# Side-chain swaps in a minibinder against a Mucorales oxidoreductase

The target is an NADP-dependent oxidoreductase domain-containing protein from Mucorales fungi.

Target sequence: MTNVPSVKLTSGHTFPLIGFGTFGGVDAPHQVYEATKAALKAGYRHIDTAYVYQTEGSVGKAIKESGIPREEIFVTTKLTESHHHPDHVQTALEHSLKNLGLDYVDLYLIHWPFATEFDGFEYKGFKKTKRVDVPIIDTWRAMEKLVDAGLARSIGVSNFTIPILDDLLSQATIPPAVNQVELHPYLAQVDLVEYSKKKGIVLTAYAPLGNPGMPGKFGEKIDLLKEPLILKLAEKYNKQPGQVLLNWGVNRGYAVIPKSSNEERIKANLVYFKIDQEDIDAIIDLERDQTIRAFNPAKIMGPEFKLFD

Its site is built mostly from loops, with some helix and strand. It includes a glycine-rich stretch from F23 to V26, aromatic residues such as W112, F126 and F295, and the lysines K127, K221 and K259. The binder is a helical miniprotein of 70 residues.

Starting binder sequence: SLEARFRDALESFAKGHDYDDIFWRFMELYDEGMTDEDFRRLARKYSGDDEDLRRKATKYLERWGVLEPR

This is the structural model for those sequences.
């Protein structure tokens, strides 16, 4: 077991702060199977997947072949937008469990805080479908029943903003244990990090290294691994730039779920070390000149969709 | 430009970058008005003689339901 820090979720369960992300590229199912195998061999005990990634089967196969006791692996998957109707939530998780070959998941997330039309339980591709009015609280009450049924040990959300969380918390019986959001130096989410600490919600960062080639304010291509401050800090700590970026997140108290299909990078991403507070603050200050949100569905969901506005 | 971003996305797809989420890059192009016919035209333009790249990119977007099969 590596020296990866863990925290206790409000559900009482232990949550490792360095996990393995599985949103894939070319040949995603095969790449995810091989990469997850390498990650488990390297010592990862936190795996993040989702129904919509179509990688749950590959993740499940890697877990089964690992020989690691199931209770030692923290597995997250996510409820897709077309299954938000309360009547569909348990069946959706049961499909994910079948894909994974598991009897339960450690964490089940509402993937996005909006619903689309029901399209069955067989994946038919991401289509620009009509948004429907399913109140988040109705979906959440169905999520709460999954805990009672023993199908999910913890429940949480993804891509939720402070106003949406305030509304949910005013009505929920079980508070969300986790909110998984885009988090990196150009989207440091200072207010959301502070809010989440006060509410006992653990954040999980997706895209913790950013998205290579993401456009800056002036049209330049941003690569966080080549950012001068990150390179300087990597030299200071005798670490790789990616390790600085991941540990910036972990030292701020949230989980990171980097993905990789490169075995050496998979191993390097699991390294934990402490970063001085002044250096953490210096990285936060990178956002002073610009904010970059790489993953925003607003452009494809229509003009009335203002999730991150 | 839209074509420059398409070329960049296709090049990233070809490289199989570990950190690259090319799904959202192509989805942004579709939201800005790229059609399936535009995708097929630009894929031919920027893949050159690499028929395998064009086939893989087409199948990738069909797998995600972004591009309608012919």
């Amino acid at each position: 077991m590596t020296n990866v820090p863990s925290v206790k979720l409000t559900s009482g369960h232990t949550f490792p702060l360095i996990g393995f992300g599985t949103f894939g590229g070319v040949d995603a199912p095969h790449q995810v199977y091989e990469a997850t195998k390498a990650a488990l061999k390297a010592g990862y005990r936190h795996i993040d997947t989702a129904y919509v990634y179509q990688t749950e089967g590959s993740v499940g196969k890697a877990i089964k072949e690992s020989g690691i006791p199931r209770e030692e692996i923290f597995v997250t998957t996510k409820l897709t937008e077309s299954h938000h109707h309360p009547d569909h939530v348990q069946t959706a998780l049961e499909h994910s469990l079948k894909n994974l070959g598991l009897d339960y998941v450690d964490l089940y997330l509402i993937h996005w805080p909006f619903a689309t039309e029901f399209d069955g339980f067989e994946y038919k591709g991401f289509k620009k479908t009509k948004r429907v009015d399913v109140p988040i609280i109705d979906t959440w009450r169905a999520m709460e029943k999954l805990v009672d049924a023993g199908l999910a040990r913890s429940i949480g959300v993804s891509n939720f903003t402070i106003p949406i969380l305030d509304d949910l918390l005013s009505q929920a019986t079980i508070p969300p244990a986790v909110n998984q959001v885009e988090l990196h130096p150009y989207l440091a989410q200072v207010d959301l990090v502070e809010y989440s600490k006060k509410k006992g919600i653990v954040l999980t960062a997706y895209a913790p290294l950013g998205n290579p080639g993401m456009p800056g304010k002036f049209g330049e291509k941003i690569d966080l691994l080549k950012e001068p401050l990150i390179l300087k800090l990597a030299e200071k700590y005798n670490k790789q730039p990616g390790q600085v970026l991941l540990n910036w997140g972990v030292n701020r108290g949230y989980a990171v779920i980097p993905k990789s299909s490169n075995e050496e990078r998979i191993k390097a991403n699991l390294v934990y070390f402490k970063i001085d507070q002044e250096d953490i603050d210096a990285i936060i200050d990178l956002e002073r000149d610009q904010t970059i949100r790489a993953f925003n569905p607003a452009k494809i969901m229509g003009p009335e969709f203002k999730l991150f506005d | 430009s839209l074509e420059a971003r398409f070329r960049d996305a296709l090049e990233s797809f070809a490289k199989g970058h570990d950190y690259d989420d090319i799904f959202w890059r192509f989805m942004e192009l579709y939201d800005e008005g790229m059609t399936d016919e535009d995708f097929r035209r630009l894929a031919r333009k920027y893949s050159g003689d690499d028929e395998d790249l064009r086939r893989k990119a087409t199948k990738y977007l069909e797998r995600w339901g972004v591009l309608e099969p012919r």

Every structure here is computed, and every change in binding is a prediction rather than a measurement. Each step alters the best design so far and is compared with it. At first this is the starting design, which has no reliable placement on the target.

1. Swapping Y to P at position 19, in the binder's second helix, lowers predicted affinity. Neither version docks convincingly, so contacts cannot explain the result. Proline removes an aromatic ring and restricts the backbone, and either could matter. Y19 stays.

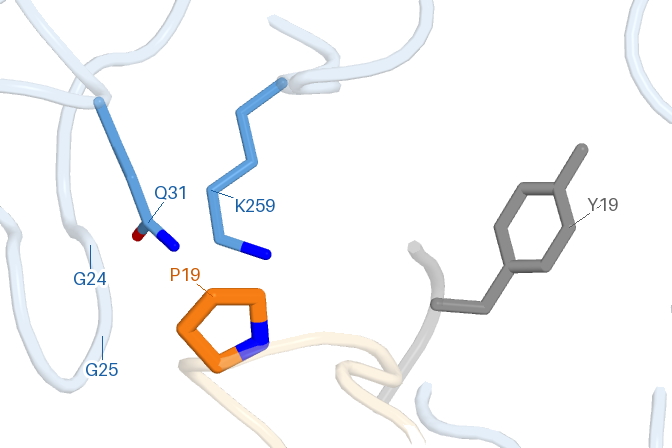
Y to P at position 19 near target G24, G25, Q31 and K259, with the old binder laid onto the new pose, the old side chain gray, the new one orange and target residues blue. Dashes in these pictures mark polar contacts in a single prediction; a bond that most other predictions lack is treated as absent in the text.

2. With D to N at position 18, in the loop before that helix, predicted binding is weaker. The swap keeps the side chain's size but removes its negative charge, which may therefore be useful. Placement is uncertain before and after, so no lost contact can be identified. D18 is kept.

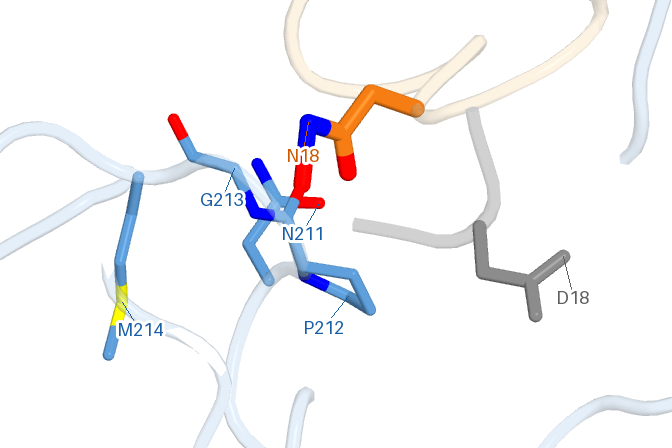
D to N at position 18 near target N211, P212, G213 and M214, with the old binder overlaid on the new pose.

3. The swap of F to I at position 13, in the first helix, underperforms in silico. Again there is no dependable interface to interpret. Isoleucine branches close to the backbone and may fit this helix less well than phenylalanine. The starting design remains the best so far.

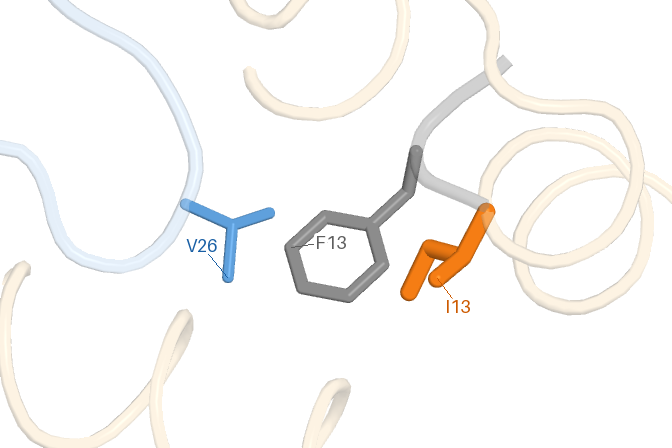
F to I at position 13, beside target V26.

4. Two swaps in the second helix, D to E at position 20 and D to A at position 31, are together predicted to boost binding. The binder now takes up a well-defined position. Its E20 rests against target F23 and F295 and forms a salt bridge with K259, while its A31 meets target I300. Glutamate's extra carbon may help it reach the lysine, and alanine avoids setting a charge beside a hydrophobic residue. Both also favor helices more than aspartate does. Neither swap can be credited alone, and both are carried forward.

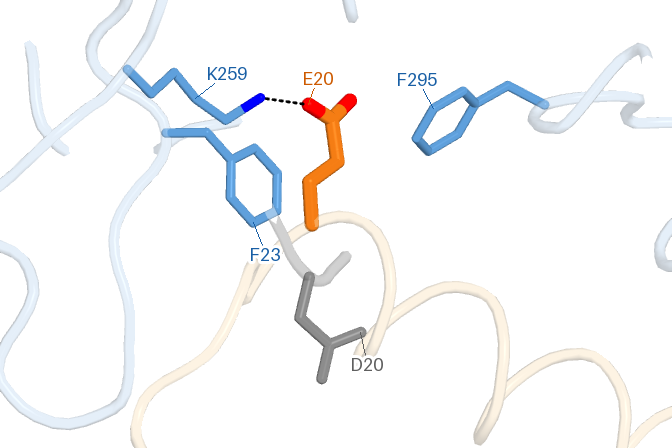
D to E at position 20 among target F23, K259 and F295, with the old binder overlaid on the new pose.

5. Changing E to A at position 68, in the binder's tail, leaves predicted affinity about the same. E68 only grazes target K127, and alanine has no lasting contact. Elsewhere, binder D18 comes to rest against target N211. The glutamate seems to contribute little, but with no clear gain the swap is not adopted.

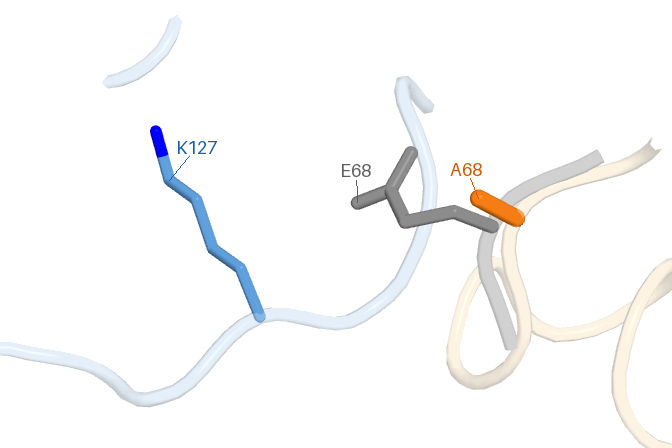
E to A at position 68, near target K127.

6. This step combines Y to E at position 19 with K to R at position 56, in the fourth helix, and predicted affinity falls. Beforehand, Y19 lies against target G24 and G25, and K56 against target V26. Afterward, the binder cannot be placed reliably. A charged glutamate may be a poor substitute for a ring lying over backbone, though the arginine could also be responsible. Both swaps are dropped.

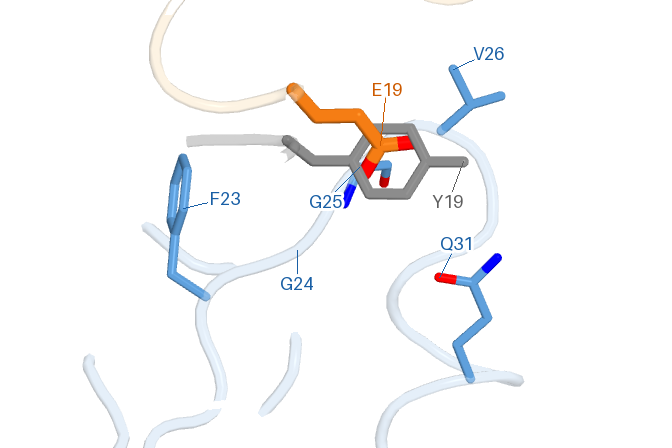
Y to E at position 19, with target F23 through V26 and Q31.

7. Predicted binding is much stronger after Y to F at position 60, in the fourth helix. Both rings sit against target G25 and V26, so the contacts alone do not explain the gain. The side chains differ only by tyrosine's hydroxyl, and a plausible inference is that this polar group is costly to bury there. F60 joins the best design so far.

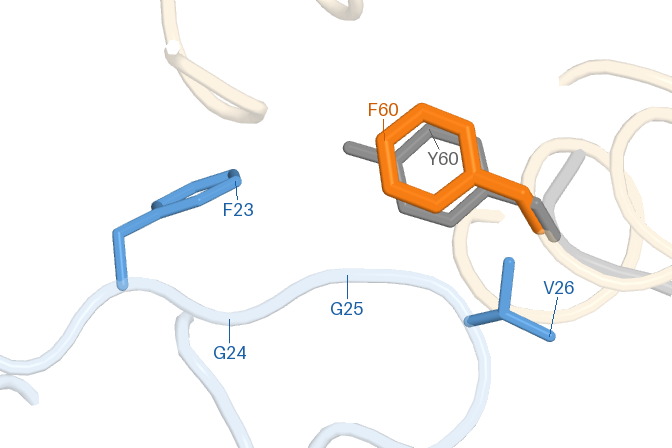
Y to F at position 60, beside target F23, G24, G25 and V26.

8. Swapping G to Y at position 65, in the loop after the fourth helix, is predicted to diminish binding greatly. The glycine just brushes target G125, F126 and K127, and with tyrosine the binder loses its defined placement. There may be no room for a ring, or the loop may need a backbone shape that glycine adopts most easily. G65 stays.

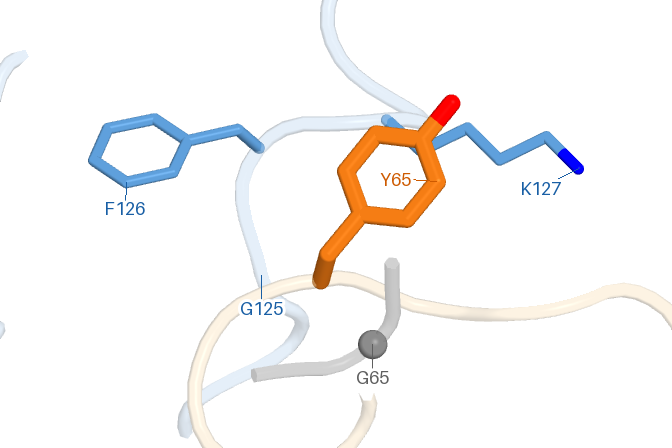
G to Y at position 65, near target G125, F126 and K127.

9. With F to I at position 60, predicted affinity falls sharply. Phenylalanine covers target G25 and V26, whereas the isoleucine variant has no convincing docked arrangement. Read alongside step 7, this suggests that hydrophobicity is not enough: the position seems to favor a flat ring without a polar tip. F60 is retained.

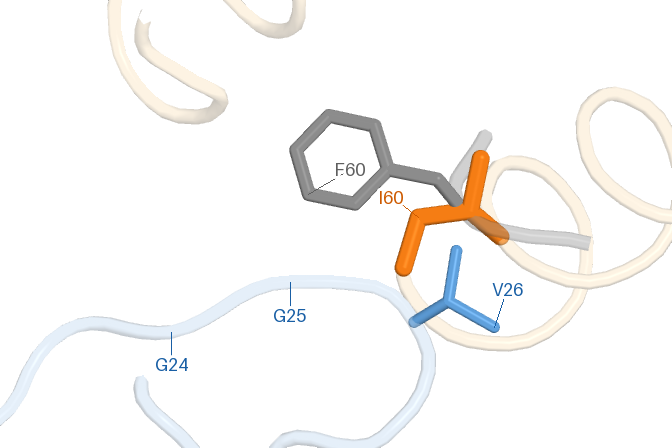
F to I at position 60, beside target G24, G25 and V26.

10. The swap of Y to N at position 19 underperforms by a wide margin in silico. Asparagine touches target F23, G24 and G25 just as tyrosine does, so a change of partners is not the explanation. Glycines leave their backbone exposed, and a broad ring probably covers it better than a small amide. That reading also fits the proline and glutamate variants. Y19 remains.

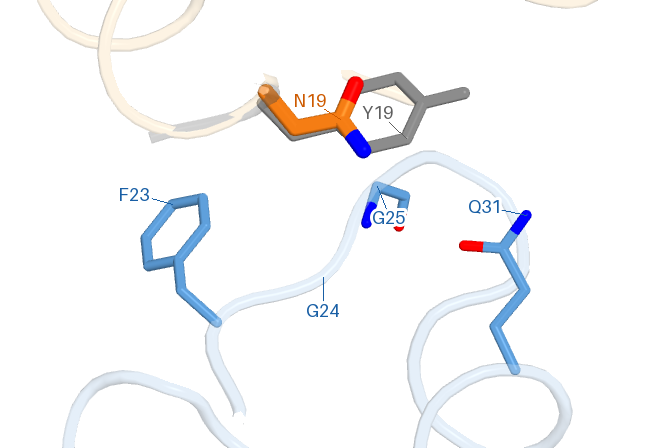
Y to N at position 19, with target F23, G24, G25 and Q31.

11. Changing W to Q at position 24, in the second helix, makes predicted binding far weaker. Tryptophan nestles among target W112, F295, N296, P297 and I300, and with glutamine the binder's position becomes uncertain. The smaller, polar side chain presumably cannot fill this largely hydrophobic patch. W24 is kept.

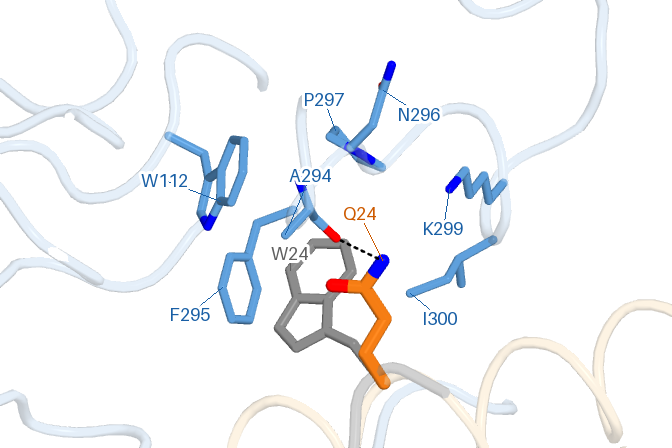
W to Q at position 24, among target W112, F295, N296, P297 and I300.

12. Predicted affinity holds roughly steady after M to L at position 27, a turn further along the helix. Both side chains lean on target F126 and I300, suggesting that either medium-sized hydrophobic residue serves. The best design so far keeps M27.

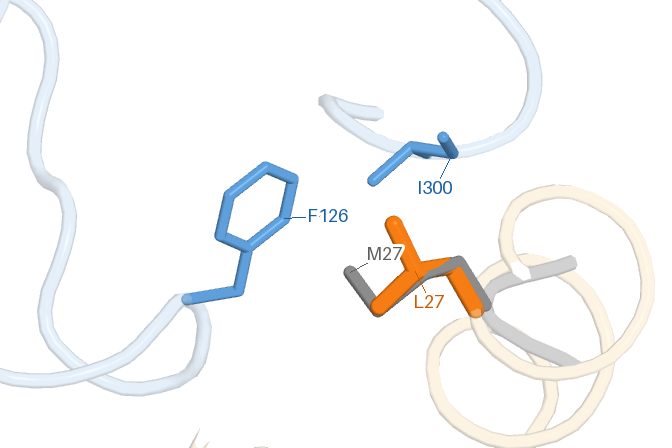
M to L at position 27, with target F126 and I300.

13. When the swap is F to L at position 23 of the binder, also in the second helix, predicted affinity rises. The old ring presses against the target's F23 and F126, while leucine only skims target F23. Elsewhere, binder E28 gains contact with target I300, and binder R63 loses its hydrogen bonding to target Q54. These changes offer no obvious explanation, though a smaller side chain may let the helix settle more favorably. L23 is carried forward.

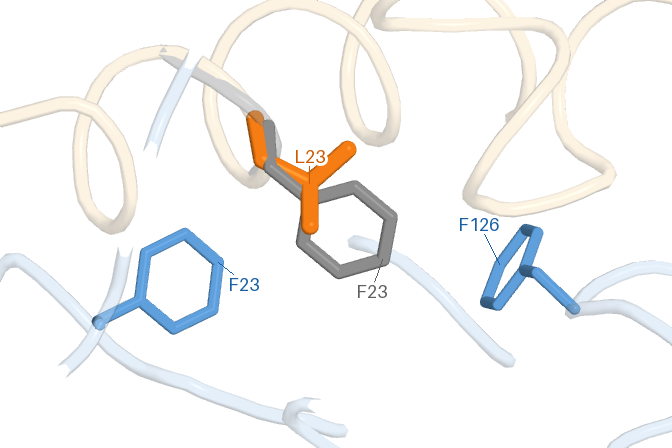
F to L at binder position 23, near target F23 and F126.

14. Pairing F to Y at position 13 with K to S at position 56 is predicted to diminish binding. F13 and K56 both rest on target V26, and their replacements hardly reach it, although binder F60 regains contact there. The added hydroxyl, the shorter serine or both may loosen the nonpolar packing around the valine. Neither swap is kept.

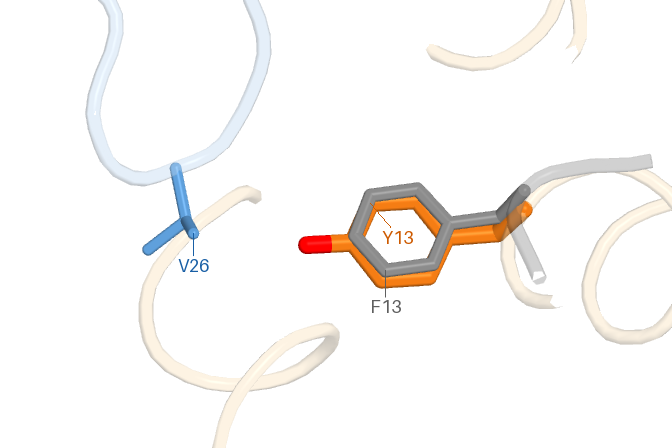
F to Y at position 13, beside target V26.

The best design overall comes from step 13 and far outperforms the start in silico, with a confidently modelled interface. It carries D to E at position 20, F to L at position 23, D to A at position 31 and Y to F at position 60.

Final binder sequence: SLEARFRDALESFAKGHDYEDILWRFMELYAEGMTDEDFRRLARKYSGDDEDLRRKATKFLERWGVLEPR

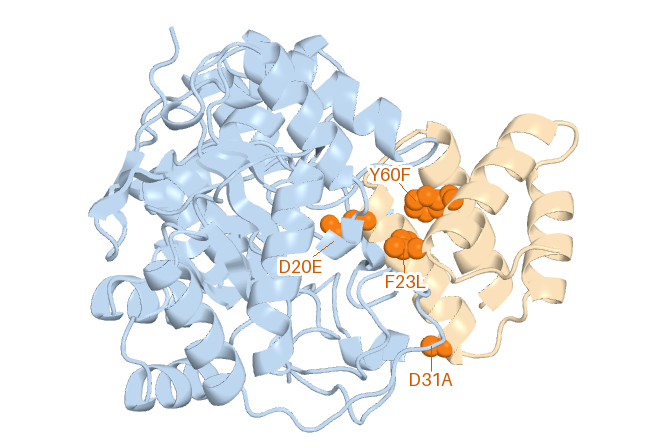
The whole final complex, with the target pale blue, the binder pale orange and side chains that differ from the start as orange spheres.

The predictions favor a binder with aromatic rings at the heart of its interface: W24 in the patch around target W112 and F295, and Y19 and F60 on the target's glycine-rich loop. Around these, they accept M or L at position 27 and prefer L to F at position 23. They also favor E20, by target K259, together with A31, by target I300, though these are tested only as a pair. The same caution applies to keeping F13 and K56 against target V26.

In the final model, binder D8, D18 and D36 form salt bridges with target K221, K259 and K127, respectively, so acidic side chains appear to suit these positions. Binder W64 lies among target F23, V52, Y53 and Y123, though no step tests it. The changes to avoid, by these predictions, are removing the ring at position 19, 24 or 60, restoring the hydroxyl at 60, putting a bulky residue in place of G65 and, more tentatively, neutralizing D18.